Side-chain swaps in a minibinder against a Bifidobacterium transcriptional regulator

The target was a transcriptional regulator from Bifidobacterium, or possibly one domain of it, and the binder was a 91-residue minibinder.

Target sequence: MSTDEVTAIATRSGAWWAVEVPQRPDLFTQVRRLSQVEPMVHDAARTLGQPVDAVHVTIRLATTEDDNMVERLYKARDEAKTAQNKASALTRQTITKLRGQGLKLADIAQIVGLTTQRVSELQRS

Starting binder: RIRFEDLGFDEVLEYIDEEVLRRAIRKLLEHGTEVIISAPREDDDDTIHIFIRQISREGNVATLEFTFRTDGGDSRTYTAIEEVDLDEFLR

A model of the two together, with the target as the first chain:
């Protein structure tokens, strides 16, 4: 009984996704849509008499340039998320400090560019 | 549209992407055992399985056995034996 988790490498090839499984070098599939990769690998493994427990899909586009472009997209999204989190933290810190100085909530809201309601919500952390 | 009893090697390429077939045959020759290529047909309810086994090899010509099975309704099996010029096909 040899069942385990495998990686399915789906590489774009013409109108197909060509699928190889490094842990099962005798197993190949081809599918038209990426959503088909996991079930087809399960089916092929079962047909070979060696079912797998889980399939982790890795995608390779037609060129390295395309893969790099997708990587740059996700990296830029991560940077934007980090910047947003930092701005939120600074906003909360600023509200807290200005409240400690005795500024009224409505004035703090004008200073930080938020509604009075939003400032009130943020300070309760 | 499949009539398995009429399939030859050239007709295999109508069902299987040539790059996938080339990769599978390359692994078959490295591995020495049977390989499977599985593909959905025109919809997700029907799958074709192609098993490829090396019967013999003489230089750059391999004799390969192709066994085709479908999952639709009933499994159907068709076996073809073909000689493949490896230098030509794997280049």
């Amino acid at each position: 009984m040899s069942t385990d988790e495998v990686t399915a490498i789906a590489t774009r090839s013409g109108a197909w996704w060509a699928v190889e499984v490094p842990q099962r070098p005798d197993l190949f599939t081809q599918v038209r849509r990426l959503s088909q990769v996991e079930p087809m690998v399960h089916d092929a493994a079962r047909t070979l008499g060696q079912p797998v427990d889980a399939v982790h899909v890795t995608i390779r586009l037609a060129t390295t340039e395309d893969d790099n472009m997708v990587e740059r997209l996700y990296k830029a999204r991560d940077e934007a998320k980090t910047a947003q989190n930092k701005a939120s933290a600074l906003t909360r810190q600023t509200i807290t400090k200005l409240r400690g100085q005795g500024l009224k909530l409505a004035d703090i809201a004008q200073i930080v560019g938020l509604t009075t309601q939003r400032v009130s919500e943020l300070q309760r952390s | 549209r499949i009539r398995f009893e009429d399939l030859g090697f050239d007709e295999v390429l109508e069902y299987i992407d040539e790059e996938v077939l080339r990769r599978a045959i390359r692994k078959l020759l490295e591995h020495g055992t049977e390989v499977i290529i599985s593909a959905p047909r025109e919809d997700d309810d029907d799958t074709i399985h192609i098993f490829i086994r090396q019967i013999s090899r003489e230089g750059n010509v391999a004799t390969l056995e192709f066994t085709f099975r479908t999952d639709g309704g009933d499994s159907r099996t068709y076996t073809a034996i073909e000689e493949v010029d490896l230098d030509e096909f794997l280049r």

The site centred on a target strand running from Leu27 to Val31, preceded by a loop carrying Pro25 and Asp26. On one side lay strands bearing Ser13, Trp16, Ala18 and Glu20, and on the other a helix bearing Met40, Asp43, Ala44, Thr47 and Leu48. Nothing was tested at the bench: all structures and effects on binding were computed. Each mutant was made from, and compared with, the best design so far, called the parent.

Mutant 1. Binder glutamate 34, a loop residue that only grazed target Asp26, was changed to isoleucine. Think of this swap as neutral for predicted binding. Isoleucine stayed just as peripheral, which probably explains why removing a negative charge near Asp26 mattered so little. The parent was kept.

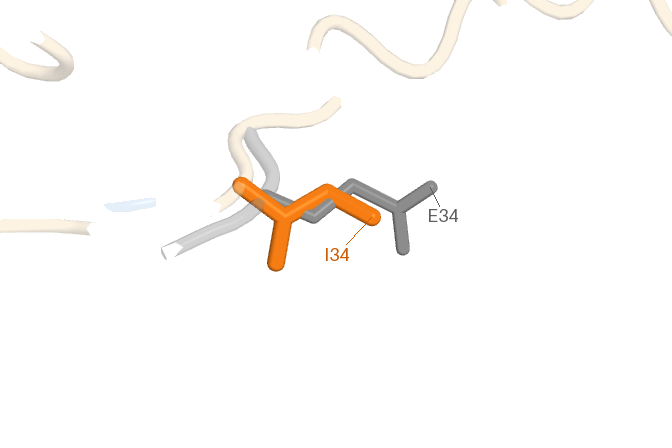
Glutamate 34 to isoleucine, with the old side chain gray and the new one orange; target residues, blue in these close-ups, are too distant to appear here. In every panel, a dashed line is a polar contact in that particular model; only those that persist from model to model count as bonds in the text.

Mutant 2. Binder aspartate 17 went to alanine and glutamate 34 to proline. Asp17, also in a loop, had hydrogen-bonded to target Ser13, rested against Trp16 and made a backbone hydrogen bond to Gln30, while Glu34 had skimmed Asp26. Introducing the pair left predicted binding intact. Ala17 retained only the backbone bond, and Pro34 remained marginal. The contacts did not explain why the losses cost nothing, and neither swap was carried forward.

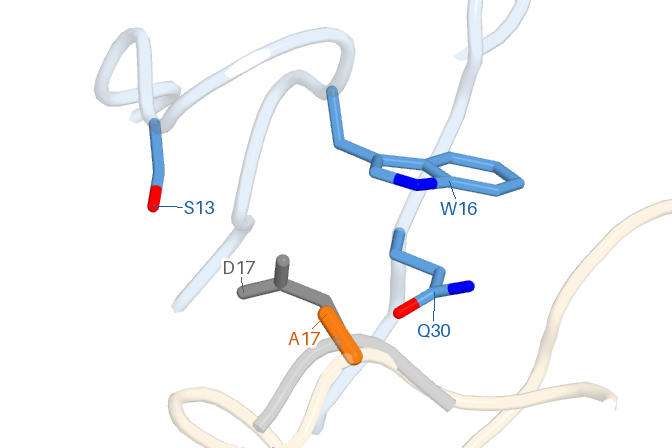
Aspartate 17 to alanine, with target Ser13, Trp16 and Gln30.

Mutant 3. Binder isoleucine 36, in the first strand, became serine. Its backbone had paired with target Asp26 and Phe28, and its side chain had lain against Leu27, Thr47 and Leu48. The mutation spared predicted affinity. Serine gave up Leu27 and Thr47 but held Leu48 and the backbone pairing, which may have sufficed in this design. The parent stood.

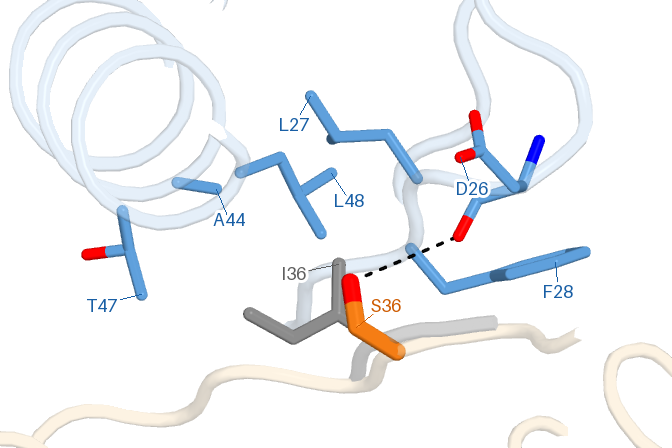
Isoleucine 36 to serine, with target Asp26, Leu27, Phe28, Thr47 and Leu48.

Mutant 4. Binder tyrosine 15 went to leucine and glutamate 19 to valine. Tyr15, in the first helix, had made a backbone hydrogen bond to target Gln30, and Glu19, in the second, had brushed Ser13. With both swaps made, predicted recognition of the target improved. The new residues made much the same contacts as the old, but binder Arg23 now leaned on target Glu20 and Phe28, while binder Ile16 eased away from Gln30. The second helix may have seated better, though this mutant could not say which swap was responsible. It became the parent.

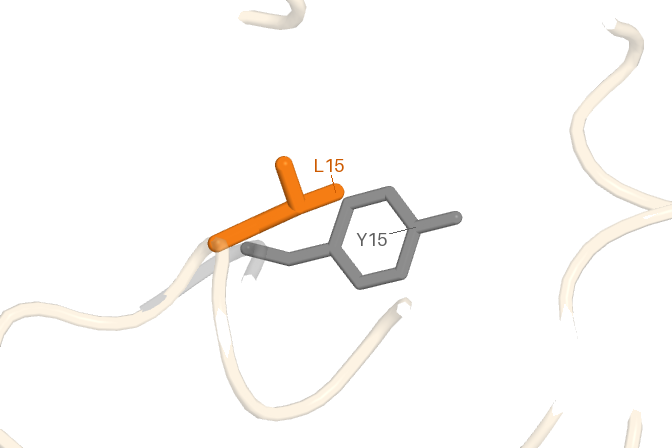
Tyrosine 15 to leucine, with no target residue near enough to draw.

Mutant 5. Binder leucine 15 went to phenylalanine and phenylalanine 51 to glycine. Leu15 had carried the backbone bond to target Gln30, and Phe51, in the second strand, had touched Thr47. Think of this pair as a large downgrade to predicted binding. The binder could no longer be placed reliably on the target. Replacing an aromatic ring with glycine can hollow out a core and loosen a strand, a plausible cause, but the two swaps were never separated. Both were dropped.

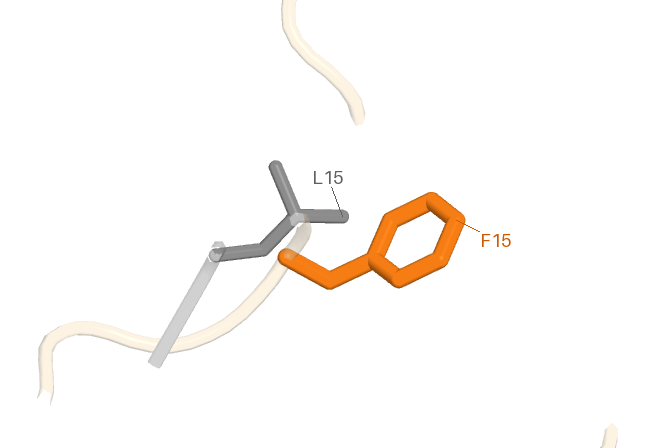
Leucine 15 to phenylalanine, with no target residue in drawing range.

Mutant 6. Binder serine 38, in the first strand, became tyrosine. Its backbone had paired with target Phe28 and Gln30. Introducing tyrosine lowered predicted binding. The new residue reached target Thr29, Met40, Ala44 and Thr47, with hydrogen bonds to both threonines, but binder Ile36 lost Leu27 and Thr47, and binder Ala39 lost Gln30. The ring probably wedged against the target helix and disturbed its neighbours' fit. Serine stayed.

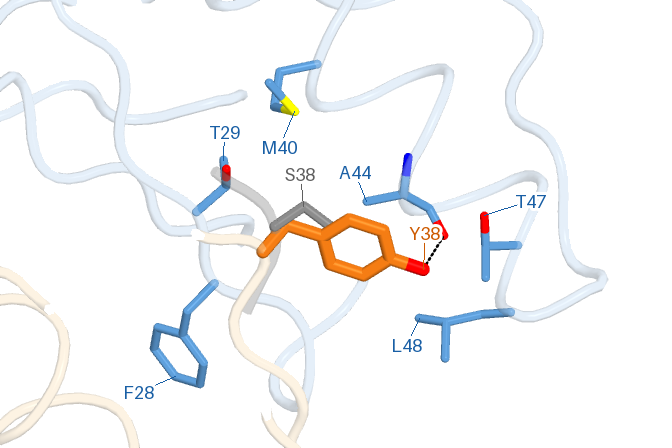
Serine 38 to tyrosine, with target Phe28, Thr29, Met40, Ala44 and Thr47.

Mutant 7. Binder isoleucine 36, paired with the target strand and touching Leu27, Thr47 and Leu48, was shortened to valine. The mutation compromised predicted affinity. Valine kept the backbone pairing and Leu48 but lost Leu27 and Thr47. Serine had shed the same contacts without penalty in the earlier parent, so these losses alone did not explain the result. Isoleucine was retained.

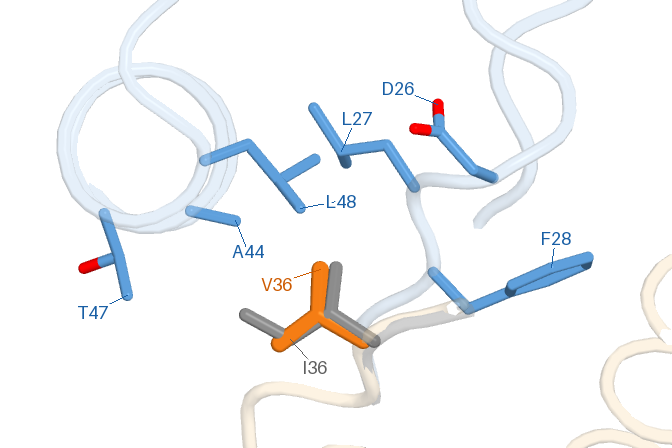
Isoleucine 36 to valine, with target Asp26, Leu27, Phe28, Thr47 and Leu48.

Mutant 8. Binder isoleucine 37, a strand residue in faint contact with target Phe28 and Gln30, became leucine. Once this swap was made, predicted recognition deteriorated. Leucine settled against Phe28, binder Ile16 regained Gln30 and binder His49 hydrogen-bonded to target Asp43, but binder Arg23 lost Phe28. Leucine may have displaced that arginine, and it generally suits strands less well than the beta-branched isoleucine. The swap was discarded.

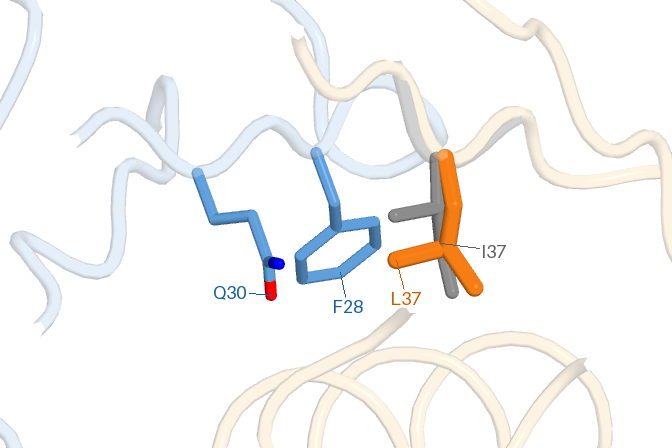
Isoleucine 37 to leucine, with target Phe28 and Gln30.

Mutant 9. Binder glutamate 42, a loop residue that formed a salt bridge with target Arg32, became tyrosine. Think of this as a neutral swap for modelled binding. A backbone hydrogen bond to Arg32 replaced the bridge, and binder Lys27 picked up target Pro25. Salt bridges at the rim of an interface compete with water, so this one may have been worth little. The parent was unchanged.

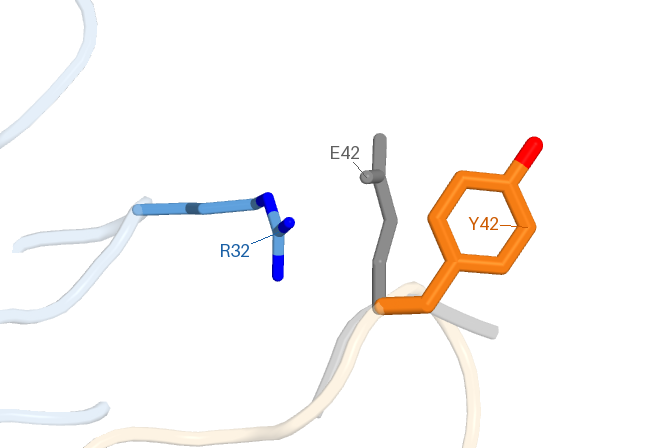
Glutamate 42 to tyrosine, with target Arg32.

Mutant 10. Binder lysine 27, which lay against target Phe28 from the second helix, became arginine. Introducing arginine raised predicted binding. It kept Phe28, extended over Pro25 and Asp26, and formed a salt bridge with Asp26, to which binder Thr33 now also hydrogen-bonded. Its broad, flat, charged head probably suited a patch where rings and acids sat together. This mutant became the parent.

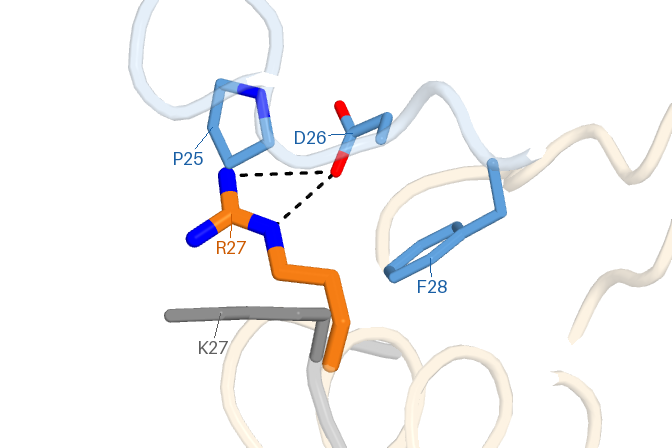
Lysine 27 to arginine, with target Pro25, Asp26 and Phe28.

Mutant 11. Binder threonine 33, the loop residue now hydrogen-bonded to target Asp26, became isoleucine. The mutation boosted predicted affinity. Isoleucine nestled against Pro25 and Asp26, and binder Arg27 moved its salt bridge from Asp26 to target Glu20. Covering the nonpolar proline ring, perhaps helped by the arginine's new partner, seemed to outweigh an exposed hydrogen bond. The swap was carried forward into a new parent.

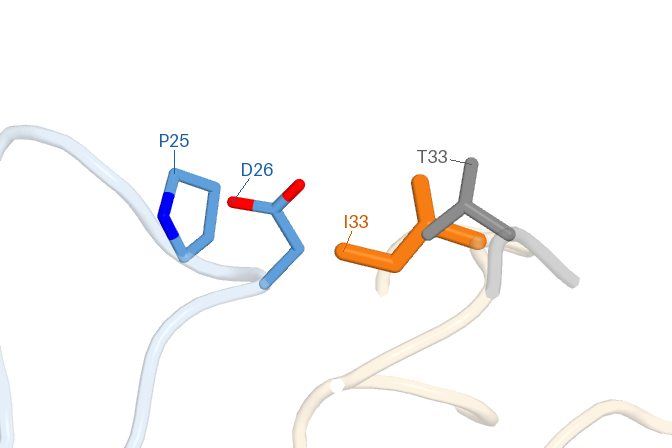
Threonine 33 to isoleucine, with target Pro25 and Asp26.

Mutant 12. Binder serine 38 was changed to tyrosine in this newer parent, where it had backbone hydrogen bonds to target Phe28, Thr29 and Gln30. With the swap made, predicted recognition deteriorated sharply. Tyrosine touched target Thr29, Met40, Asp43 and Ala44 but lost the backbone pairing with Gln30. Binder Ile36, Ala39 and Pro40 also lost target Thr47, Gln30 and Val31, respectively. Bulk here appeared to prise the paired strands apart, and serine stayed.

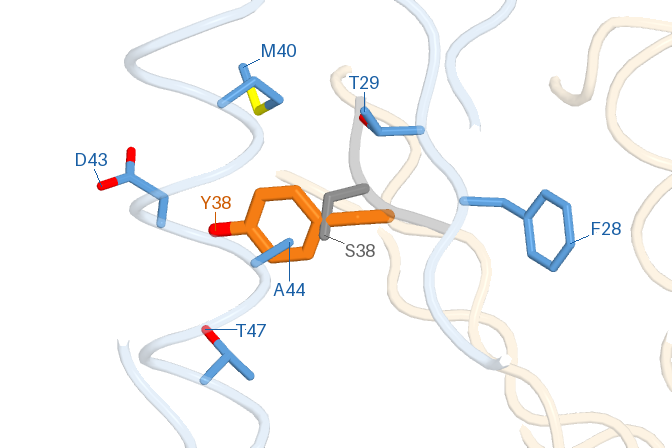
Serine 38 to tyrosine, with target Thr29, Met40, Asp43 and Ala44.

Mutant 13. Binder aspartate 17 went to asparagine and glutamate 34 to valine. Asp17 had engaged target Ser13, Trp16 and Gln30, while Glu34 had hardly reached Asp26. Think of the pair as neutral for predicted binding. Asparagine preserved all of aspartate's contacts and valine stayed at the fringe, though binder Phe51 slipped off target Thr47. Shape and hydrogen bonding at position 17 thus seemed more relevant than charge. The parent was kept.

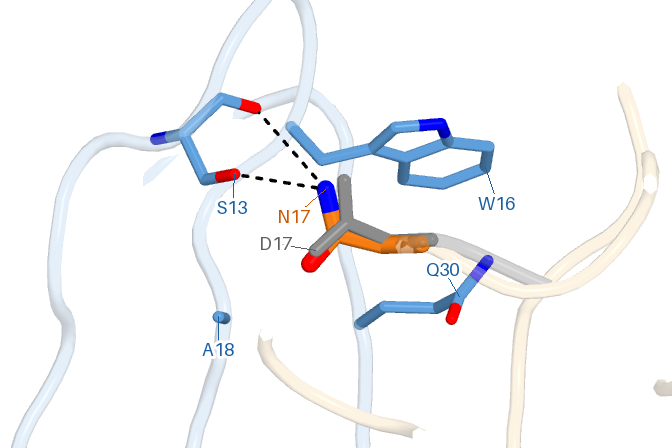
Aspartate 17 to asparagine, with target Ser13, Trp16 and Gln30.

Mutant 14. Binder aspartate 17, in contact with target Ser13, Trp16 and Gln30, went to alanine on its own. Introducing alanine lowered predicted binding. It held Trp16 and Gln30 but lost the hydrogen bond to Ser13, and binder Val19 also came away from Ser13. That bond may have steadied the start of the second helix in this parent, although its loss had been tolerated in mutant 2, with a different parent and a companion swap. Aspartate stayed.

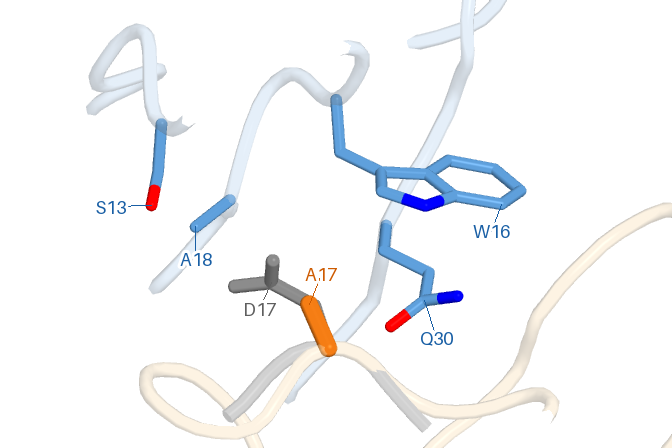
Aspartate 17 to alanine, with target Ser13, Trp16, Ala18 and Gln30.

Mutant 15. Binder aspartate 17 went to alanine and serine 38 to tyrosine. The aspartate had bonded to target Ser13 and Gln30 beside Trp16, and the serine to the target strand from Phe28 to Gln30. The double mutation severely compromised predicted affinity. Ala17 lost Ser13, while Tyr38 pressed into the target helix, hydrogen-bonded to Thr47 and again lost its pairing with Gln30. Tyrosine alone had caused a large drop in this parent, so it probably accounted for much of this one. Neither swap was kept.

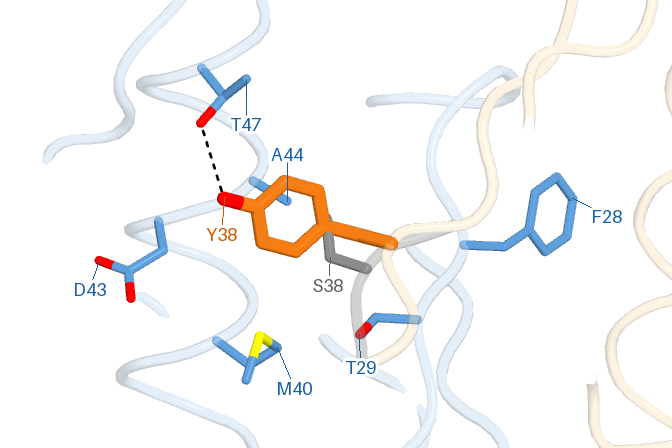
Serine 38 to tyrosine, with target Thr29, Met40, Asp43, Ala44 and Thr47.

Mutant 16. Binder aspartate 17 went to alanine and valine 19 back to glutamate. Both old residues had contacted target Ser13, and Asp17 also Trp16 and Gln30. With these swaps made, predicted recognition deteriorated greatly, more than with alanine alone. The hydrogen bond to Ser13 vanished, Glu19 only brushed that residue, and binder Arg23 no longer leaned on target Glu20 and Phe28. This reversed the gains seen in mutant 4, suggesting that Val19 helped seat the helix. The parent stood.

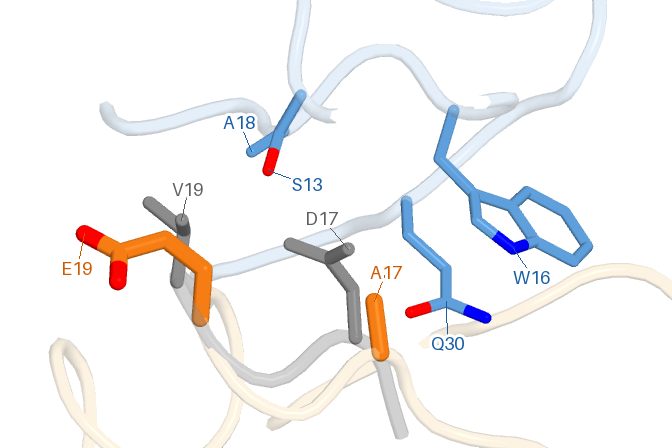
Aspartate 17 to alanine and valine 19 to glutamate, with target Ser13, Trp16, Ala18 and Gln30.

Mutant 17. Binder histidine 31, in the second helix and just within reach of target Pro25, became isoleucine. Think of this swap as a downgrade to predicted binding. Isoleucine met target Asp26, but binder Ile33 lost Pro25, Arg27 lost its bridge to target Glu20, and Val19 lost Ser13. Changes so widely spread suggested that the whole helix had shifted. Histidine was retained.

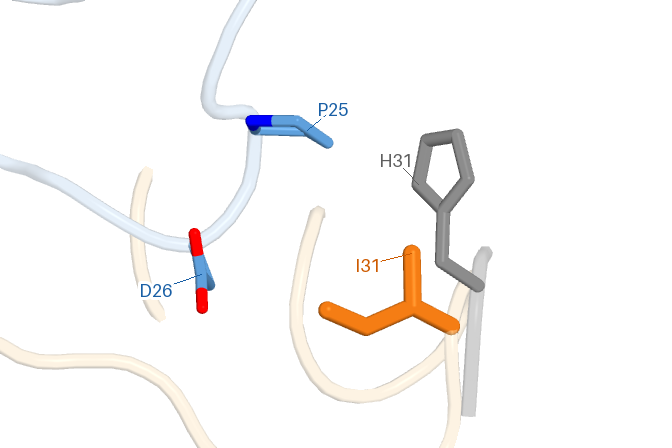
Histidine 31 to isoleucine, with target Pro25 and Asp26.

Mutant 18. Binder isoleucine 16, a loop residue that lightly touched target Gln30, became glutamine. Introducing glutamine greatly lowered predicted binding. It found no lasting partner on the target, binder Leu15 lost its backbone bond to Gln30, and binder Arg23 lost its close fit against target Glu20 and Phe28. The nonpolar isoleucine had probably braced the binder's own loop and helices. The swap was dropped.

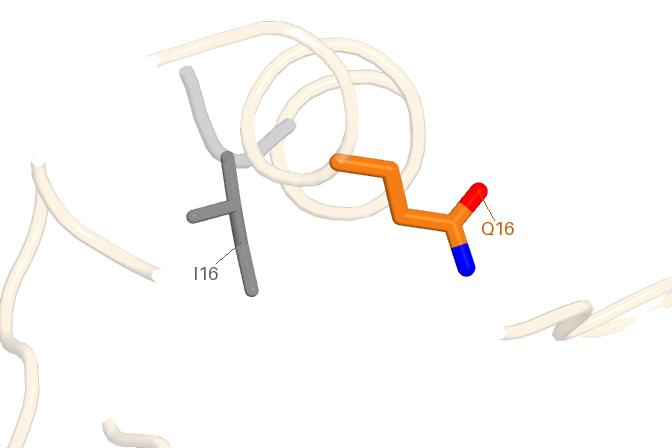
Isoleucine 16 to glutamine, with the old binder laid onto the new pose and no target residue close enough to draw.

Mutant 19. Binder alanine 24, which sat against target Phe28 from the second helix, became glutamate. The mutation badly compromised predicted affinity. No trustworthy arrangement of the complex emerged. A long, charged side chain probably had neither room nor a partner against the aromatic ring. Alanine stayed.

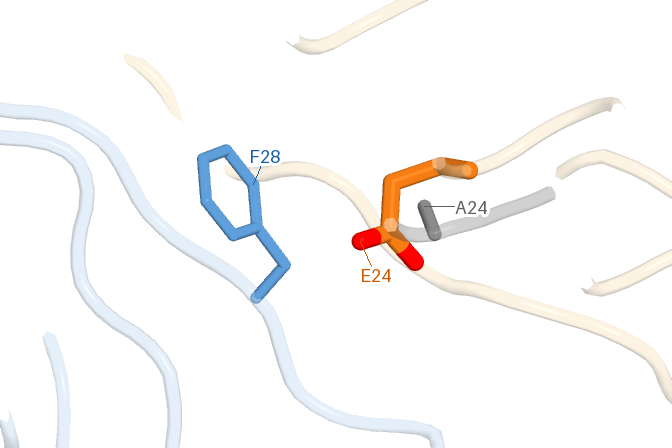
Alanine 24 to glutamate, with target Phe28.

The best design overall was mutant 11, which carried tyrosine 15 to leucine, glutamate 19 to valine, lysine 27 to arginine and threonine 33 to isoleucine. It was predicted to bind far better than the starting design, with a confidently modelled interface.

Final binder: RIRFEDLGFDEVLELIDEVVLRRAIRRLLEHGIEVIISAPREDDDDTIHIFIRQISREGNVATLEFTFRTDGGDSRTYTAIEEVDLDEFLR

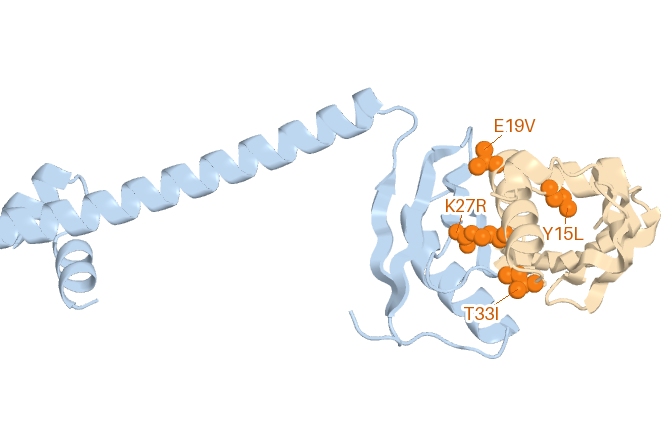
The final complex, with the target pale blue, the binder pale orange and the side chains that differ from the start as orange spheres.

For this target, the predictions favored a binder strand paired with the target backbone from Asp26 to Gln30, with isoleucine at binder positions 36 and 37 and a small serine at 38. They favored enclosing target Phe28 with binder Val35, a small Ala24, and arginines at 23 and 27 that also bridged to target Glu20. Binder position 33 did better with a nonpolar side chain over target Pro25. Near target Ser13, they favored aspartate or asparagine at binder position 17 and valine at 19, with a nonpolar Ile16 in support. Binder positions 34 and 42 tolerated the swaps tried. The predictions disfavored bulk at 38, an acid at 24 or 19, glutamine at 16, isoleucine at 31, and Phe15 combined with Gly51, and they gave no reward for new contacts that unseated those already in place.